The target is a protein from Chromobacteriaceae that belongs to the family of lactoylglutathione lyase and related lyases, and the sequence used may be a single domain of it. Its site consists of β-strands and adjoining loops, which offer backbone for pairing and a mixture of aliphatic and histidine side chains.

Target sequence: MQYHSGRLLDHVHLQVRDLAASKRFYRAVLQVLGRELTAEGPDYFWADELFVSTTTGQHSHVHLAFQTGDPDLPRRFQQAGLAAGGQAAGQDDSGPRLKSATLLRDPDGNYIEAVFHSGQHTASACLMDSPAPFSVCE

Starting design, a 65-residue minibinder: DDNKVYRIITIPNPDEDTYTVIVQVYDEDLDRFVDIVTIKGRGSAVIPIFIDPDDNTIYIGAYPN

Predicted starting complex, target first:
Amino acid sequence: MQYHSGRLLDHVHLQVRDLAASKRFYRAVLQVLGRELTAEGPDYFWADELFVSTTTGQHSHVHLAFQTGDPDLPRRFQQAGLAAGGQAAGQDDSGPRLKSATLLRDPDGNYIEAVFHSGQHTASACLMDSPAPFSVCE
Amino acid sequence: DDNKVYRIITIPNPDEDTYTVIVQVYDEDLDRFVDIVTIKGRGSAVIPIFIDPDDNTIYIGAYPN
């Protein structure tokens, strides 16, 4: 029984170069949210919707936001991540979208944050100004 | 520099009422596209993807249809 009458994503799969560092980082930050790793093996781990596996080649560069209904958790999430090998990414106003003041980079370079929402706004429409090919929903 | 080449593949899973989006990047050493992010979402979800040209960060949104 899961409480997600509006859940949109079943899972996200990331590939990382340093699995041990990522495992240490995600264990720490997700514990703040009351979550634990749900499975692990030599080349992977799961934390509910997040699946992470190792790679020797190309790896993920993503921005992930974990939702929380507790306004104190984003700061505690960031503090746990800094203690577990993450780096502060800080607020960045160089683009059209501001990044969270509690944003982290994980050990593999992904942007990670916990975001307090008392309502239901989730960020981010994308504009296609990238040199990479980009398809919107088919 | 942003010389990376990306590809996005969408695979419907109608028996599950889900679909899968795979973001791939061209790996010059392997001479092929490789998966770097996979997202499985509900069939009603809109999953826009933006790749920031400055640092190649992949932003993934999820909205109800």

All structures and binding outcomes here are computed, not measured.

In the starting model, binder Thr38, Lys40 and Arg42 of strand 3 form backbone hydrogen bonds along the target segment from Leu8 to His13. In strand 5, binder Ile58 pairs with target His61 and His63. Each variant is made from the best design so far, called the reference, and compared with it.

The first variant changes binder Gly41 to Ile, Ile58 to Gln and Ile60 to Trp. Gly41 grazes target Leu8, Leu9 and Asp10, while target Val62 meets binder Ile58 closely and Ile60 lightly. As a result of these changes, predicted affinity decreases. The variant has no reliable modelled pose. A polar Gln may suit the target valine poorly, but the three effects cannot be separated.

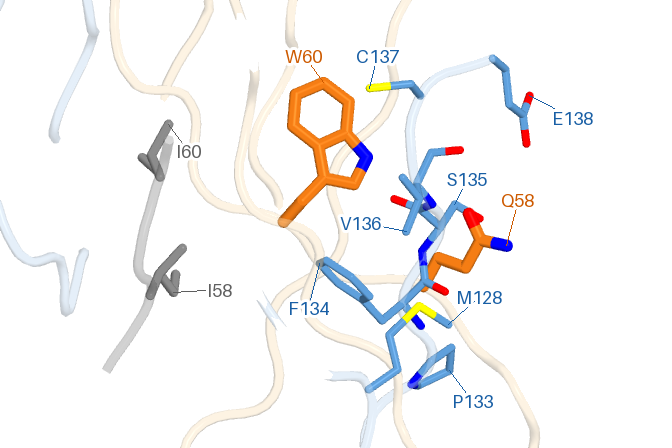
Ile58 to Gln and Ile60 to Trp are overlaid on the reference pose near target Met128, Phe134 and Val136, with old side chains gray, new ones orange and target residues blue. The close-ups each come from a single predicted structure, whose polar contacts are dashed; the text goes by what most predictions agree on, which may be fewer bonds.

The next change is binder Arg42 to Glu. The arginine pairs with the backbone of target Leu8 and rests against that residue. Here the change lowers predicted binding, and the binder's placement becomes uncertain. A carboxylate might be repelled by nearby target Asp10, although losing the arginine's shape could matter as much.

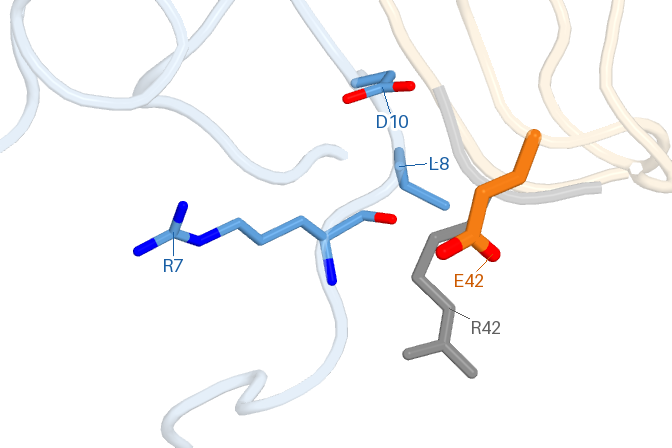
Arg42 to Glu is shown beside target Arg7, Leu8 and Asp10.

Another variant combines binder Thr38 to Val, Arg42 to Gln and Ile51 to Pro. Thr38 and Arg42 pair with target His13 and Leu8 respectively, and Ile51 has no lasting target contact. With these changes, modelled binding comes out weaker than for the reference, without a dependable pose. Proline could distort binder strand 4, but either interface change could also be responsible.

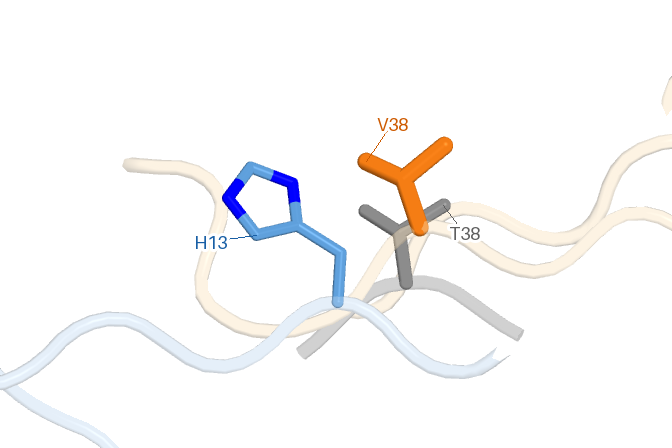
Thr38 to Val is overlaid on the reference pose beside target His13.

Binder Ile60 to Phe alters a strand 5 residue that only brushes target Val62. The binder is predicted to hold far more tightly than the reference. The pose shifts, and the ring settles against target Val12 and Leu64. Binder Thr57 gains a hydrogen bond to target His61, while binder Ile39 loses contact with target Leu9. The longer, flat side chain probably reaches a nonpolar patch that isoleucine leaves uncovered, bridging two target strands. This variant becomes the reference.

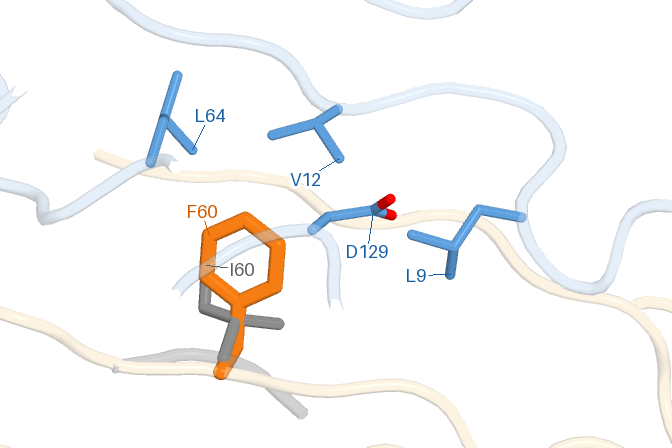
Ile60 to Phe is shown near target Leu9, Val12 and Leu64, with the old binder laid onto the new pose.

Binder Asn56 to Gly removes a side chain from a residue in marginal contact with target His61. In the computational screen, this change is predicted to strengthen binding. Gly56 remains equally peripheral, but binder Val37 now also meets target Ser60. The local contacts do not explain the gain, though glycine may let the backbone enter strand 5 with less strain. Gly56 is carried forward with Phe60.

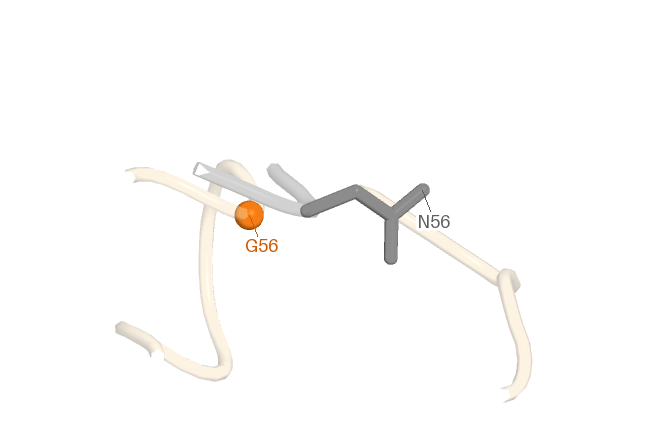
Asn56 to Gly is shown with no target residue close enough to draw.

The next variant changes binder Gly41 to Ala, Ile47 to Val and Gly61 to Asp. Gly41 skims target Leu8 through Asp10, Ile47 leans on target Leu9, and Gly61 just reaches target Phe134. The computed verdict on this variant is favorable. Asp61 now lies against target Cys126 and Cys137, whereas Ala41 stays in light contact and Val47 eases away from target Leu9. The added surface at the cysteines is a plausible source of the gain, but no change is tested alone. All three enter the reference, in which binder Asp27 also gains a hydrogen bond to target Gln58.

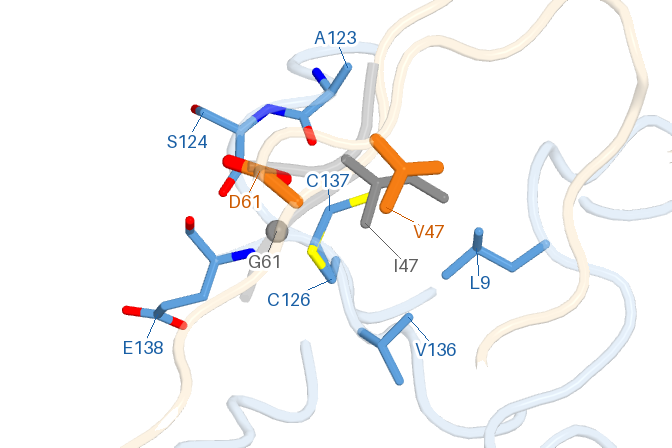
Gly61 to Asp and Ile47 to Val are shown with target residues including Leu9, Cys126 and Cys137.

Binder Val37 to Tyr, Ile58 to Thr and Pro64 to Tyr come together. Val37 sits against target Leu14, Ser60 and Val62, binder Ile58 shares that target valine, and binder Pro64 touches target Leu8. As a result of these changes, expected affinity falls sharply, and no clear pose emerges. The tyrosines may crowd occupied space, and threonine offers less nonpolar surface than isoleucine.

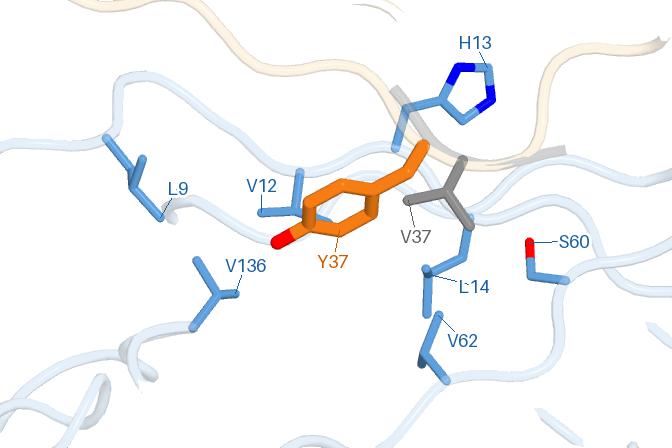
Val37 to Tyr is overlaid on the reference pose near target Leu14, Ser60 and Val62.

Binder Asn13 to Asp adds a charge in strand 1, at a residue with no stable target contact. Here the change keeps predicted binding about steady. Asp13 is likewise free of the target, which probably explains the tolerance, although the hydrogen bond from binder Asp27 to target Gln58 disappears. The reference is retained.

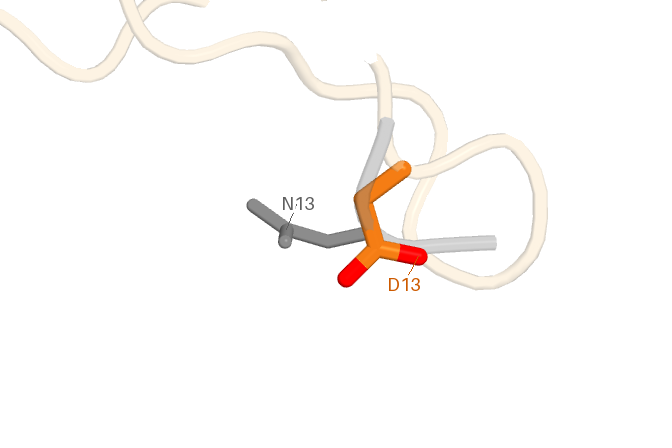
Asn13 to Asp is shown with no target residue in drawing range.

A further variant makes binder Ile36 to Tyr, Ala41 to Val and Phe60 to Leu. Ile36 lies against target Gln58 and His59 and has a backbone hydrogen bond to target Ser60. Binder Ala41 grazes target Leu8 through Asp10, and binder Phe60 by now covers target Val136 as well as Val12 and Leu64. With these changes, computed binding comes out far weaker than for the reference. The binder cannot be placed reliably. Leucine may underfill the ring's space, and added bulk on strand 3 may hinder pairing.

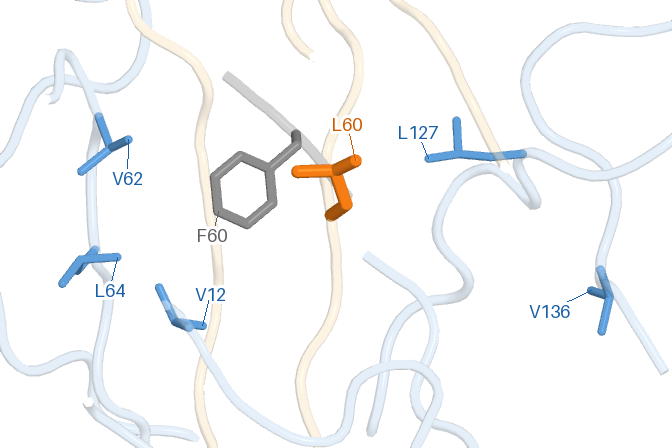
Phe60 to Leu is shown among target Val12, Val62, Leu64, Leu127 and Val136.

Binder Arg42 to Lys preserves the positive charge of the residue paired with target Leu8. The binder is predicted to be much looser than the reference, and its pose is unresolved. Since Glu and Lys both fare poorly, charge alone seems an insufficient explanation. The reach or flat guanidinium group of arginine may matter, though the contacts do not show how.

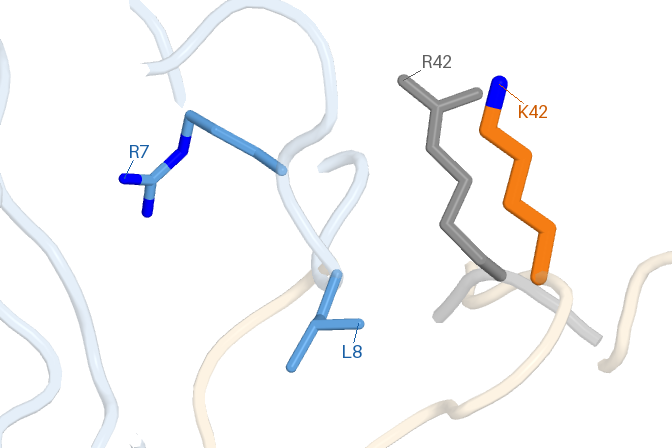
Arg42 to Lys is overlaid on the reference pose beside target Arg7 and Leu8.

The following variant joins binder Ala41 to Ile, Arg42 to Gln and Asp55 to Ser. The first two positions adjoin target Leu8, and binder Asp55 has glancing contact with target His61 and Tyr111. In the screen, the combination is predicted to weaken binding greatly, leaving no trustworthy pose. Loss of the arginine could suffice, and a branched neighbor may add crowding.

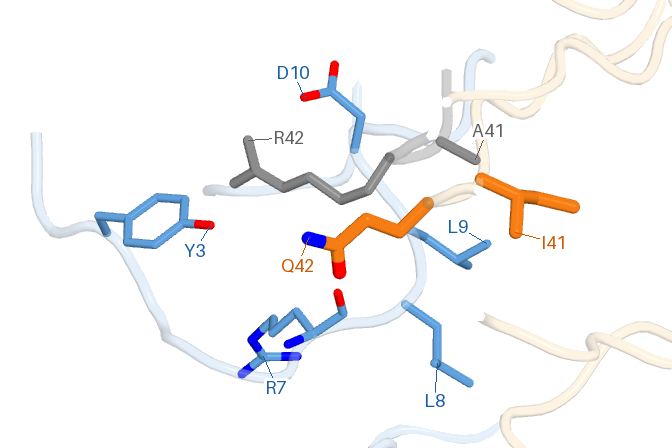
Arg42 to Gln and Ala41 to Ile are shown near target Tyr3 and Arg7 through Asp10.

Binder Phe60 to Tyr adds a hydroxyl to the ring that contacts target Val12, Leu64 and Val136. The computed verdict is strongly detrimental, and the model finds no convincing placement. The hydroxyl probably either collides with these aliphatic side chains or is buried without a hydrogen-bonding partner.

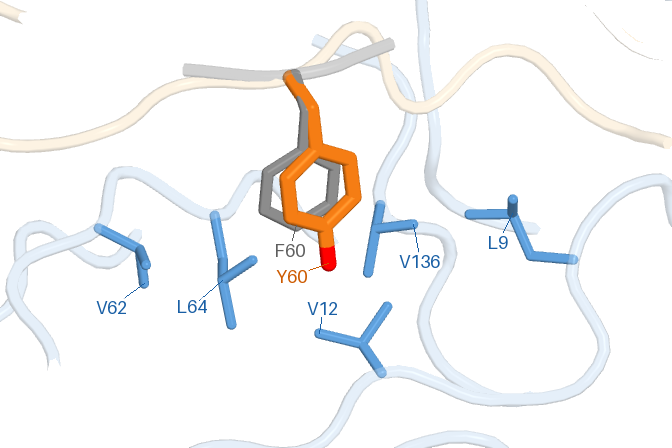
Phe60 to Tyr is overlaid on the reference pose near target Val12, Leu64 and Val136.

Binder Glu28 to Pro affects a loop residue without persistent target contact. After this change, predicted affinity holds. Pro28 also stays clear of the target, and the loop apparently accommodates it. The bond between binder Asp27 and target Gln58 again vanishes at no evident cost, suggesting that it contributes little. The change is not carried forward.

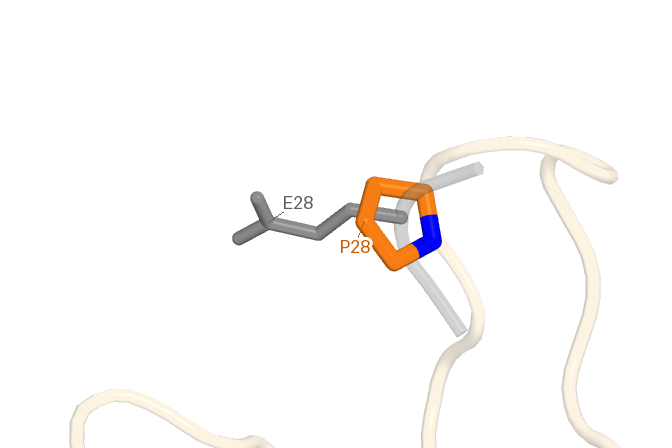
Glu28 to Pro is shown with no target residue near enough to appear.

Next come binder Ile36 to Val, Thr38 to Val and Ala62 to Met. Ile36 contacts target Gln58 through Ser60, Thr38 pairs with target His13, and Ala62 nestles against target Leu8 and Leu9. Here the changes lower modelled binding steeply, and the pose is left in doubt. Methionine may be too long for the alanine's place, though a shortened side chain or a lost hydroxyl on strand 3 could contribute.

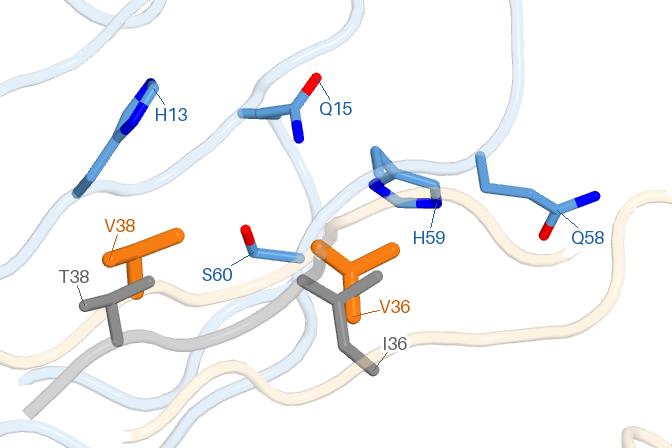
Ile36 to Val and Thr38 to Val are shown with target His13, Gln15 and Gln58 through Ser60.

Another combination is binder Val46 to Ile, Gly56 to Asn and Asp61 to Glu. Val46 has no regular target partner, Gly56 brushes target His61, and Asp61 meets target Cys126 and Cys137. With these changes, predicted binding comes out far weaker than for the reference. Ile46 reaches target Pro131, but Glu61 keeps no stable contact and binder Val37 loses target Ser60. Undoing the favorable glycine change probably explains part of the loss, and glutamate may be too long to sit by the cysteines.

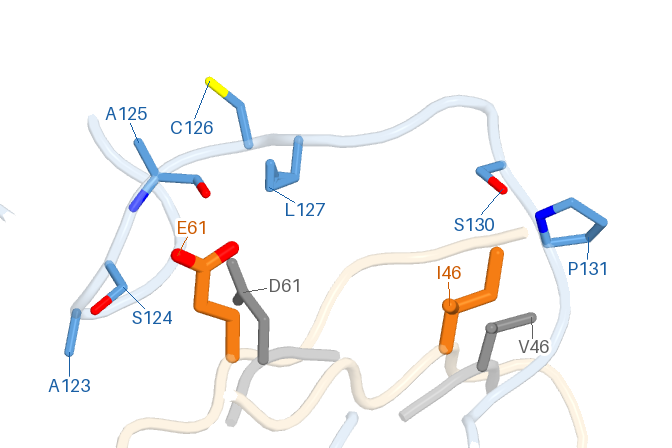
Asp61 to Glu and Val46 to Ile are shown with target residues including Cys126 and Pro131.

Binder Val47 to Lys replaces a loop residue in slight contact with target Leu9. The computed verdict is heavily unfavorable, with no well-defined pose. Both Ile and Val are accommodated here, so a long, charged side chain may disturb either the nonpolar surroundings of the target leucine or the binder's own fold.

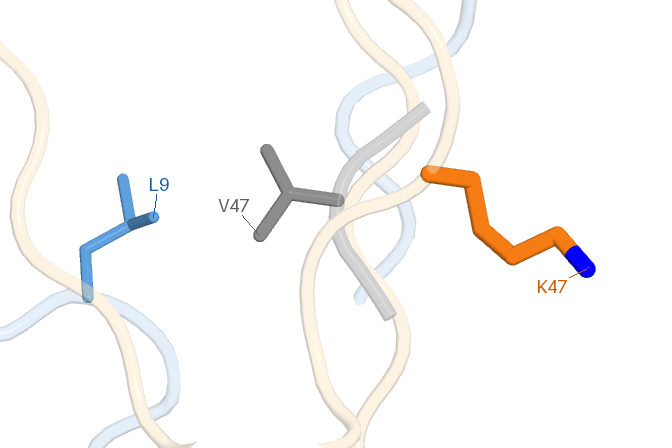
Val47 to Lys is shown beside target Leu9.

The best design overall carries Gly41 to Ala, Ile47 to Val, Asn56 to Gly, Ile60 to Phe and Gly61 to Asp. It is predicted to bind far better than the start, and its interface is modelled with confidence.

Final sequence: DDNKVYRIITIPNPDEDTYTVIVQVYDEDLDRFVDIVTIKARGSAVVPIFIDPDDGTIYFDAYPN

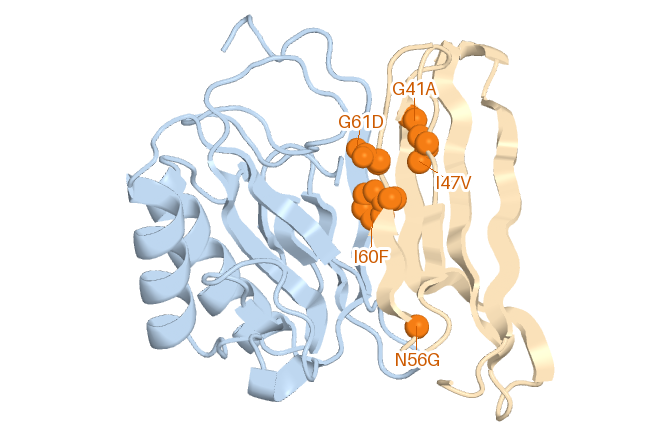
The final complex is shown with the target pale blue, the binder pale orange and side chains that differ from the start as orange spheres.

The predictions favor a binder that pairs its backbone with the target in two places, through binder positions 38, 40 and 42 along target Leu8 to His13, and through binder position 58 at target His61 and His63. The clearest side-chain preferences are Phe at binder position 60, covering target Val12, Leu64 and Val136, Arg at binder position 42, and Gly over Asn at 56. Combined changes give more tentative support to aliphatic residues at binder positions 36, 37 and 58, Thr at 38, small residues at 41 and 62, and Asp at 61 beside the target cysteines. On the binder, the predictions disfavor a ring hydroxyl at 60, Lys or Glu at 42, and Lys in place of a compact nonpolar residue at 47. Less certainly, they also disfavor added bulk where the two proteins already fit closely.